# A nanobody against a SelT/selW/selH selenoprotein

The starting design is a nanobody that lies across two helical stretches of its target, a SelT/selW/selH selenoprotein from Alphaproteobacteria, possibly just one domain of it. Every structure and binding effect described here is a computational prediction, with no experimental measurement behind it.

Target sequence: MSEVTIVYCRPCGYEKRAKEAAAALREQLALESDLVPGRGGIFEVRIGDRIVASRSKGHFPSPDEIVAAVAAARH

Starting nanobody: QVQLQESGGGLVQAGGSLRLSCAASGNVSSILYMGWYRQAPGKEREFVAGIVRDYTNYADSVKGRFTISRDNAKNTVYLQMNSLKPEDTAVYYCAALLPYSSETYWGQGTQVTVSS

The predicted pose of the binder on its target:
Amino acid sequence: MSEVTIVYCRPCGYEKRAKEAAAALREQLALESDLVPGRGGIFEVRIGDRIVASRSKGHFPSPDEIVAAVAAARH
Amino acid sequence: QVQLQESGGGLVQAGGSLRLSCAASGNVSSILYMGWYRQAPGKEREFVAGIVRDYTNYADSVKGRFTISRDNAKNTVYLQMNSLKPEDTAVYYCAALLPYSSETYWGQGTQVTVSS
């Protein structure tokens, strides 16, 4: 069971971004991620039920932003 | 293996400033993430500021007052703390993460005390 979940809009074409985020977390933090398809423009990085990074107003968090957010939340 | 050493803590009056340093030694060439955390007596440790490459992030309680920076040549991260408040009183810890490692490296901590 992975510590991180990445929920992403599959019909919007966000799967590549989700995979890039998962790869950055594996490479930089040694964390596995569950990739969960969704819809409605969603792109969220969660630890448990807590959203630590997300797409907002068309802006996607970069891999570095995602790594920083997850690292901060894991303390 | 990485060792972290914080310095720069002390006693300061409210409204004052301090600059913390965290020097990394050992196998440091691949450190990507460094961050500052703090723990007040009787409270849980909380995130203060972090840096990944050029990206920085801050806890809401310190935004606009604290600045994290890094000197890669010296493998040192800094926390400039301005407009200090009594609620900033805590032991401040430096943390580092290396690629492909689940282990977080922590310093011993440096005490910051802000008096009114």

Residues are numbered sequentially along each chain, without an antibody numbering scheme.

On one stretch, the target's Glu27, Gln28 and Leu29 meet the binder's Tyr100, Leu32 and Leu97, respectively. The other stretch faces the binder's CDR2 loop, where Arg53 forms a salt bridge with target Asp64, and Val52, Tyr55 and Asn57 gather around target Ala68. Farther along, the binder's Tyr33, Tyr37, Phe47 and Trp106 cover the target's Ala71, Ala72 and His75.

A script chooses the edits, and each trial is built on and compared with the best design so far. Edited residues always belong to the binder.

## The binding loops and the two helices

What happens with tyrosine 33 to threonine and proline 99 to glutamate? Tyr33, in CDR1, rests on target Ala71, while Pro99, in CDR3, only grazes target Glu27 and Gln28. Predicted binding is much weaker, and the model finds no convincing placement for the nanobody. Threonine may be too short to cover Ala71, or glutamate may repel Glu27, but the effects cannot be separated.

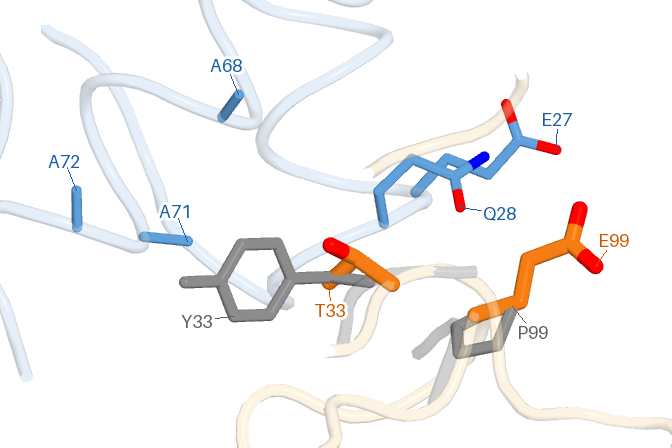
Tyrosine 33 to threonine and proline 99 to glutamate, laid onto the earlier pose near target Glu27, Gln28 and Ala71, with old side chains gray, new ones orange and target residues blue. Dashes in these pictures mark polar contacts in a single prediction; the text follows the consensus of the predictions, so the two can differ.

How about arginine 53 to phenylalanine with leucine 98 to glutamate? Arg53 pairs with target Asp64, and Leu98 just brushes target Gln28. The modelled interface deteriorates sharply, leaving no reliable pose. Phenylalanine cannot form a salt bridge, and glutamate brings negative charge toward an already acidic region, so either could contribute.

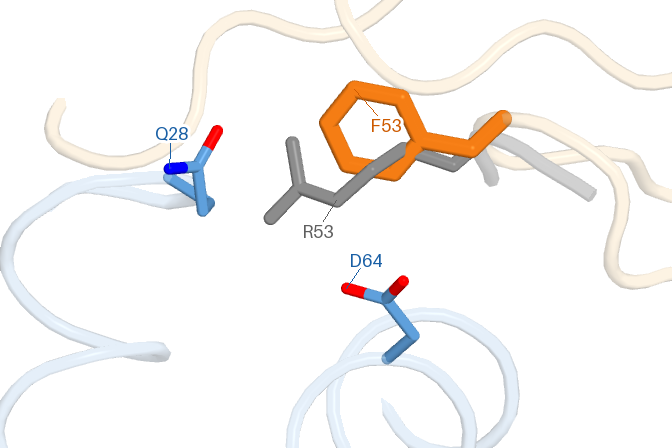
Arginine 53 to phenylalanine, laid onto the earlier pose with target Gln28 and Asp64.

What does tyrosine 100 to leucine do alone? Tyr100 lies against target Glu27, and their backbones share a hydrogen bond. The edit is predicted to be harmful, and the pose becomes uncertain. Leucine has the same backbone groups, which suggests that the broad aromatic side chain helps seat this part of CDR3.

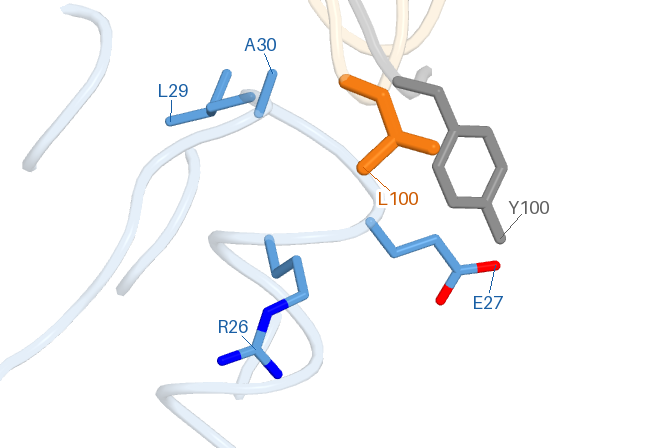
Tyrosine 100 to leucine, laid onto the earlier pose beside target Arg26, Glu27, Leu29 and Ala30.

And arginine 53 to glycine with proline 99 to serine? Arg53 supplies the bridge to target Asp64, while Pro99 sits at the fringe of target Glu27 and Gln28. By the model, this variant is far less likely to bind. With no trustworthy pose, contacts cannot explain why, though both edits could loosen their loops. The starting design remains the best design so far.

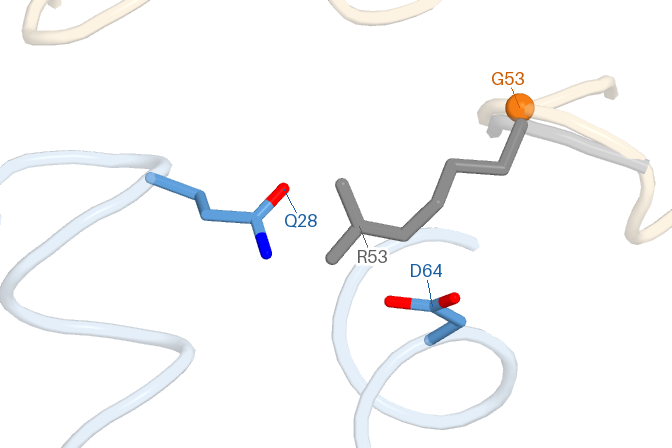
Arginine 53 to glycine, with target Gln28 and Asp64.

## Around Gln28 and Ala68

What follows from leucine 32 to serine and serine 102 to proline? Leu32 leans on target Gln28, and Ser102 hardly reaches target Leu29 and Ala30. The modelled interface improves, and both edits carry forward. Ser32 keeps the contact with Gln28 and adds a hydrogen bond to its backbone. Pro102 settles on Ala30, and the binder's Val52 now reaches target Val67. A small hydrogen-bonding residue and a stiffer CDR3 are both plausible contributors.

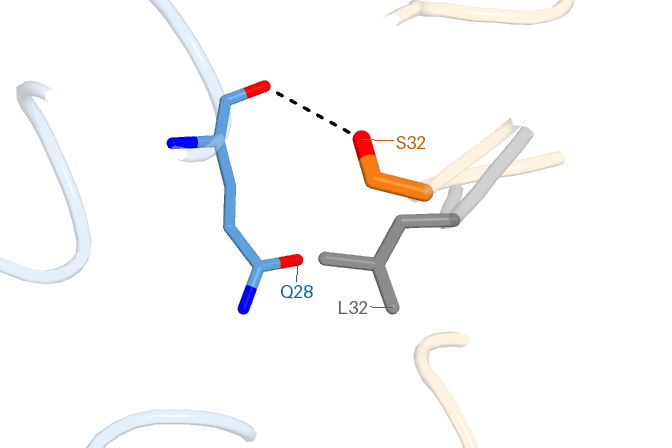
Leucine 32 to serine, beside target Gln28.

What comes of tyrosine 33 to tryptophan, leucine 97 to tryptophan and proline 99 to aspartate? The old residues rest on the target's Ala71, Leu29 and Glu27, respectively. Together the edits are predicted to be very harmful, and no dependable pose emerges. The bulky rings may crowd the interface, and aspartate again puts negative charge near Glu27.

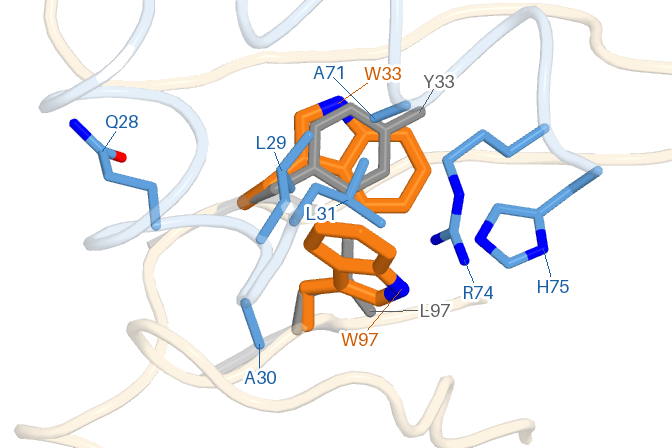
Leucine 97 to tryptophan and tyrosine 33 to tryptophan, laid onto the earlier pose near target Leu29, Ala71 and His75.

How does the design respond to asparagine 57 to leucine and proline 99 to arginine? At this point Asn57 touches target Ala68 and hydrogen-bonds to its backbone, while Pro99 contacts target Glu27. Predicted binding is stronger, making this the best design so far. Leu57 gives up the hydrogen bond but covers target Ala68 and Ala69, whose methyl groups should suit a nonpolar partner. Arg99 lies against target Gln28, and its charge may suit the neighborhood, although no salt bridge appears. Elsewhere, the binder's Leu97 gains target Ala71 and its Pro102 slips off target Ala30.

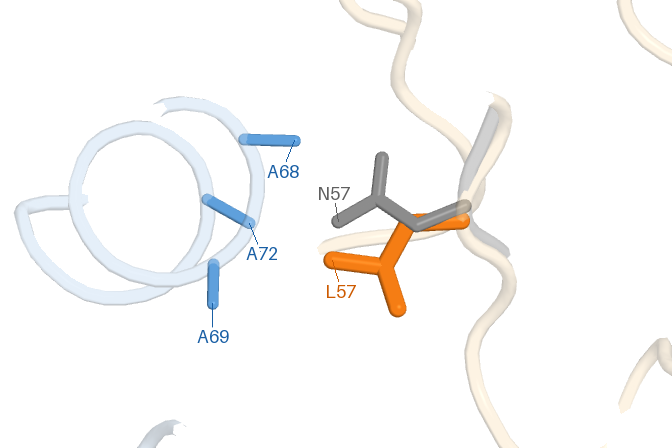
Asparagine 57 to leucine, facing target Ala68, Ala69 and Ala72.

What about arginine 53 to glycine, tyrosine 55 to phenylalanine and tyrosine 100 to glycine? Arg53 bridges to target Asp64, and Tyr100 sits on target Glu27. Tyr55 spans target Asp64, Glu65 and Ala68, here with a hydrogen bond to Glu65. The modelled interface deteriorates. Gly53 loses the salt bridge, Phe55 keeps the packing without the hydrogen bond, and Gly100 retains only the backbone bond to Glu27. Any of these losses could matter.

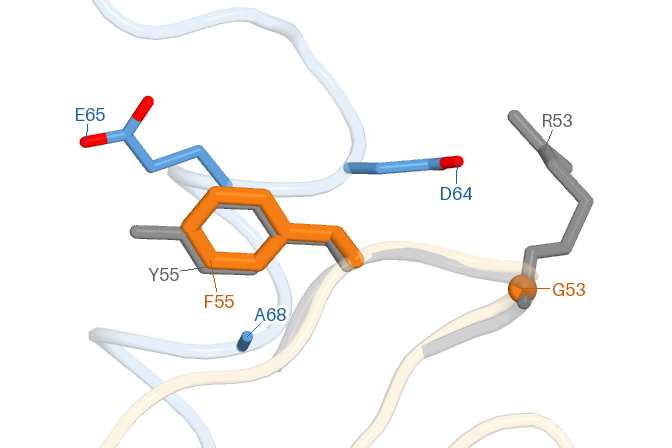
Tyrosine 55 to phenylalanine and arginine 53 to glycine, with target Asp64, Glu65 and Ala68.

What is the effect of leucine 57 to phenylalanine? Leu57 covers target Ala68 and Ala69. This single edit makes the design much less likely to bind, by the model, and leaves its placement unresolved. Both side chains are nonpolar, so the likely issue is shape: a rigid ring may not fit so close to the helix.

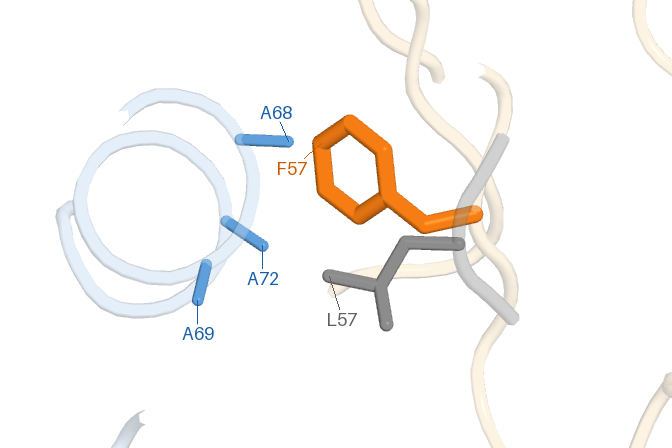
Leucine 57 to phenylalanine, near target Ala68, Ala69 and Ala72.

## CDR3 beside Leu29 and Ala30

Where does leucine 97 to valine lead? Leu97 touches both target Leu29 and Ala71. The edit is predicted to be helpful and is kept. Val97 holds on to Leu29 and lets go of Ala71, while the binder's Pro102 returns to target Ala30. The shorter side chain may let the loop sit more comfortably, even though it touches less itself.

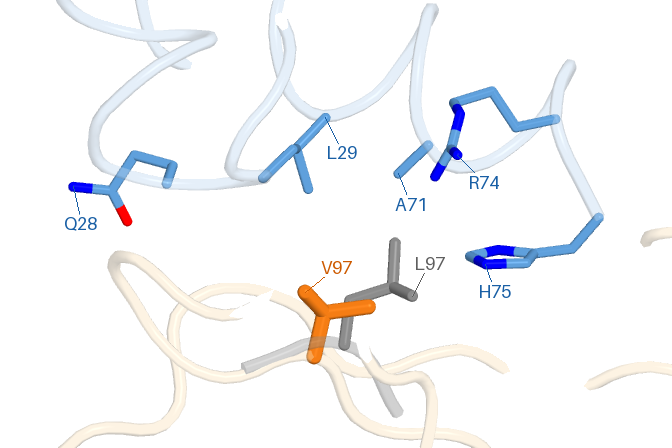
Leucine 97 to valine, among target Gln28, Leu29, Ala71 and His75.

What happens with threonine 56 to arginine, leucine 98 to isoleucine and serine 101 to asparagine? Thr56, in CDR2, has no lasting contact with the target. Leu98 skims target Gln28, and Ser101 skims target Leu29 and Ala30. Predicted binding strengthens, and all three edits join the best design so far. The new residues are just as peripheral as the old, so contacts do not explain the gain.

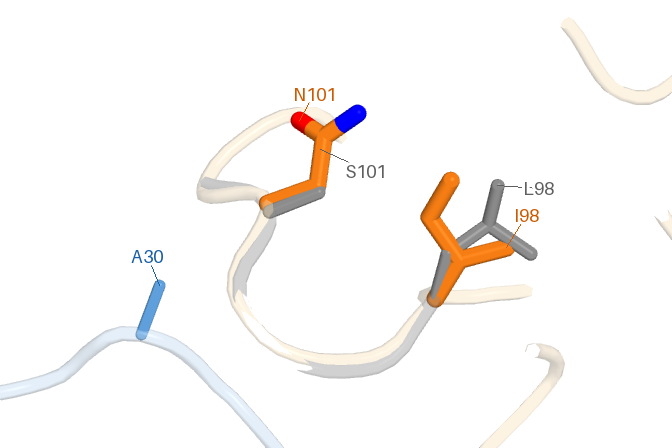
Serine 101 to asparagine and leucine 98 to isoleucine, near target Ala30.

## The Asp64 patch and the rest of the interface

What does arginine 53 to glycine do by itself? Arg53 lies against target Asp64 and forms the salt bridge. The edit is predicted to be harmless, though with no gain to offer it is not kept. Gly53 scarcely reaches Asp64, so the bridge appears dispensable in this design. That cautions against blaming its loss for the earlier outcomes, which involved other edits and earlier designs.

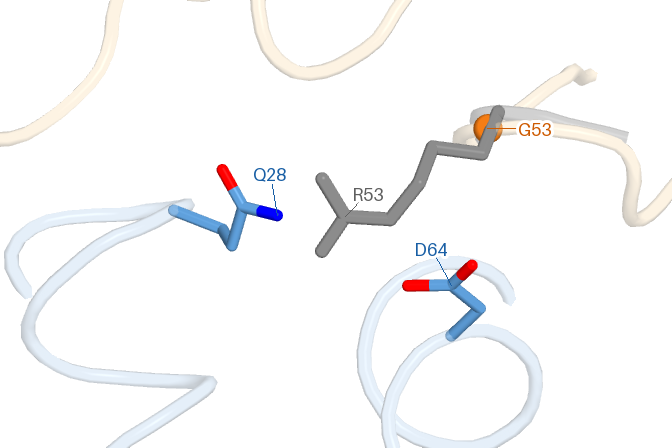
Arginine 53 to glycine on its own, with target Gln28 and Asp64.

How do tyrosine 55 to isoleucine and leucine 57 to methionine fare? Tyr55 spans target Asp64, Glu65 and Ala68, and Leu57 now rests only on Ala68. The pair is less likely to bind, by the model. Ile55 reaches the same residues and Met57 adds target Ala69, but the binder's Val52 loses Asp64. Perhaps isoleucine suits the acidic surface less well than tyrosine, or the loop shifts.

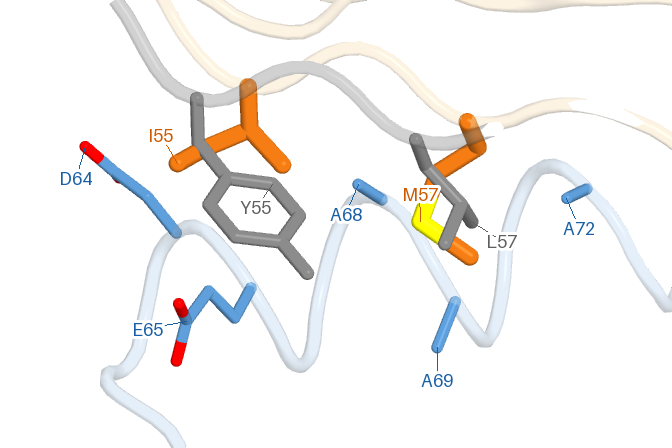
Tyrosine 55 to isoleucine and leucine 57 to methionine, along target Asp64, Glu65, Ala68 and Ala69.

What about serine 32 to methionine? Ser32 nestles against target Gln28 and hydrogen-bonds to its backbone. Predicted binding drops steeply. Met32 still touches Gln28, and the binder's Leu57 picks up target Ala69, but the hydrogen bond is gone. The original leucine also lacked that bond, which suggests that this position prefers a small hydroxyl-bearing side chain to a larger, greasy one.

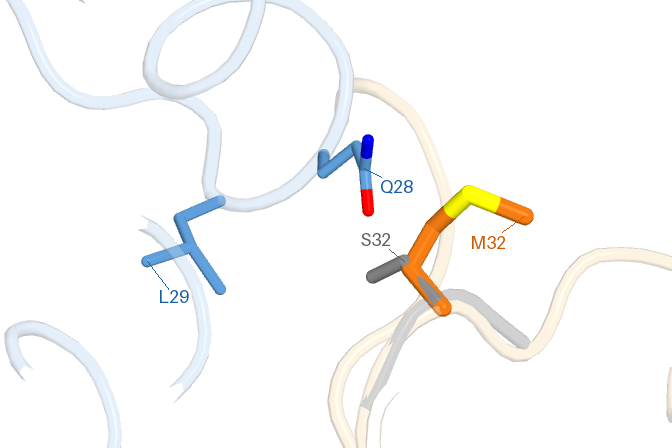
Serine 32 to methionine, beside target Gln28 and Leu29.

What results from tyrosine 55 to threonine and threonine 104 to isoleucine? Tyr55 covers target Asp64, Glu65 and Ala68, while Thr104, in CDR3, touches and hydrogen-bonds to target His75. The combination is predicted to be harmful. Thr55 falls short of Ala68, and Ile104 leaves His75, only brushing target Arg74. The binder's Arg53 also loses its packing on Asp64, while Leu57 gains target Ala69. Shorter reach at 55 and the missing hydroxyl at 104 are both plausible costs.

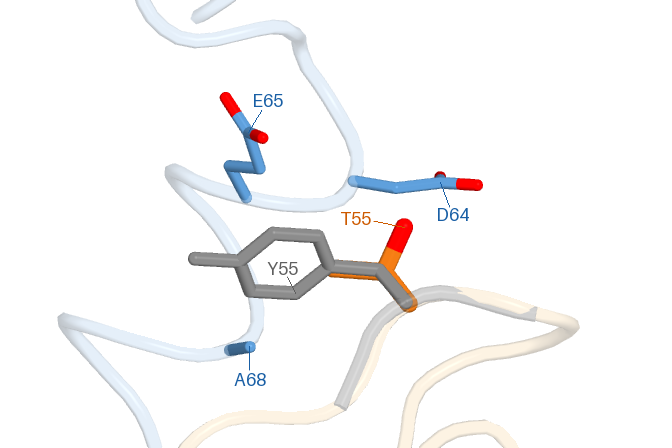
Tyrosine 55 to threonine, with target Asp64, Glu65 and Ala68.

How does the model treat valine 97 to leucine with arginine 99 to histidine? Val97 sits on target Leu29, and Arg99 on target Gln28. The modelled interface deteriorates greatly. Yet Leu97 regains target Ala71, and His99 touches target Glu27 and Gln28, hydrogen-bonding to the latter. These added contacts do not explain the result. It agrees with the earlier preference for valine, though histidine may share responsibility.

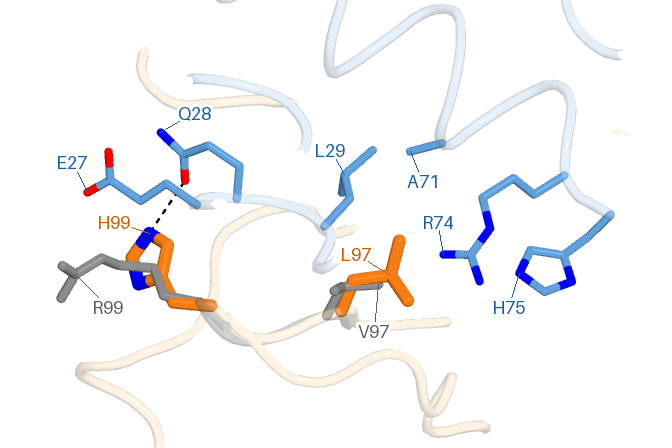
Valine 97 to leucine and arginine 99 to histidine, near target Glu27, Gln28, Leu29 and Ala71.

And valine 52 to alanine with tyrosine 100 to glycine? Val52 contacts target Asp64, Val67 and Ala68, while Tyr100 has its packing and backbone bond with target Glu27. Predicted binding is far weaker. Ala52 loses Asp64, Gly100 loses its hold on Glu27, and the binder's Leu57 comes off Ala68. Hydrogen bonds appear from binder Tyr37 to the backbone of target Ala72 and from binder Tyr55 to target Glu65, but they seem unable to offset packing lost on both helices.

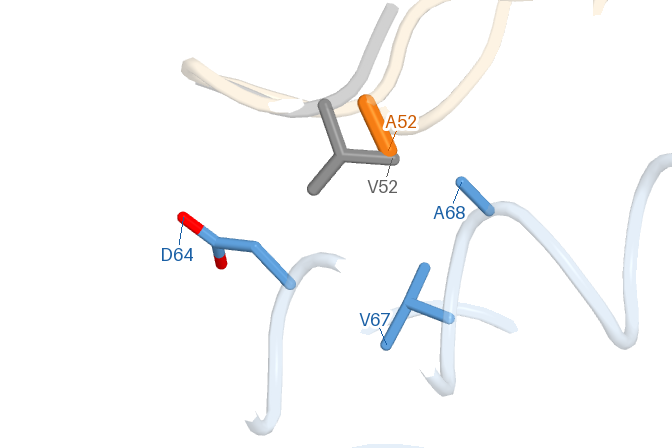
Valine 52 to alanine, facing target Asp64, Val67 and Ala68.

What comes of arginine 53 to alanine, leucine 57 to isoleucine and arginine 99 to asparagine? The old residues engage the target's Asp64, Ala68 and Gln28, respectively. By the model, the variant is less likely to bind. Ile57 spreads over target Ala68, Ala69 and Ala72, while Ala53 and Asn99 make only glancing contact. Since glycine was tolerated at 53, suspicion leans toward positions 57 and 99, without isolating either.

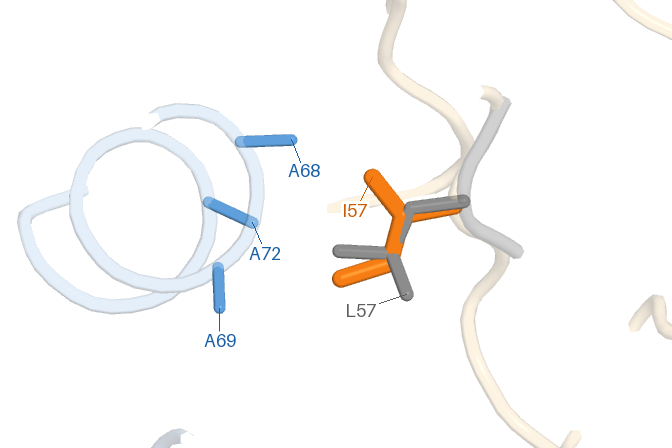
Leucine 57 to isoleucine, against target Ala68, Ala69 and Ala72.

## The whole interface

The best design overall carries Ser32, Arg56, Leu57, Val97, Ile98, Arg99, Asn101 and Pro102. Its predicted binding is far stronger than that of the starting design, and the model is confident in its interface.

Final nanobody: QVQLQESGGGLVQAGGSLRLSCAASGNVSSISYMGWYRQAPGKEREFVAGIVRDYRLYADSVKGRFTISRDNAKNTVYLQMNSLKPEDTAVYYCAAVIRYNPETYWGQGTQVTVSS

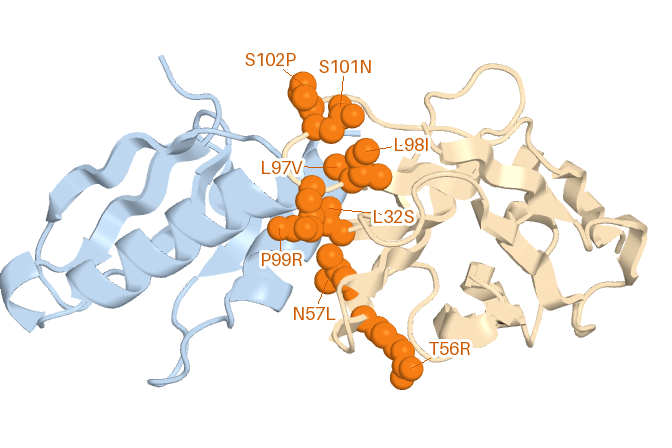
The final complex, with the target pale blue, the binder pale orange and the side chains that differ from the start as orange spheres.

Along the target's Glu27 to Ala30, the predictions favor a small hydrogen-bonding serine at binder position 32, a compact valine at 97 and a tyrosine at 100, each supported by a single-edit trial. Arg99 and Pro102 complete this side, though their benefits are seen only alongside other edits.

Along the target's Asp64 to Ala72, the predictions favor modest nonpolar side chains, the binder's Val52 and Leu57, with Tyr55 spanning the acidic residues and Ala68. The evidence for 52 and 55 comes only from combined edits, and the Arg53 salt bridge looks optional. The binder's Tyr33 and Phe47 cover Ala71 and Ala72, while its Tyr37, Trp106 and hydrogen-bonding Thr104 meet target His75, though none of these is tested alone.

The predictions argue against methionine at 32, phenylalanine at 57 and leucine at 97 or 100. More tentatively, they discourage acidic residues at 98 or 99, tryptophan at 33 or 97, and glycine at 100. Throughout, they favor side chains sized to their sites over those that simply touch more of the target.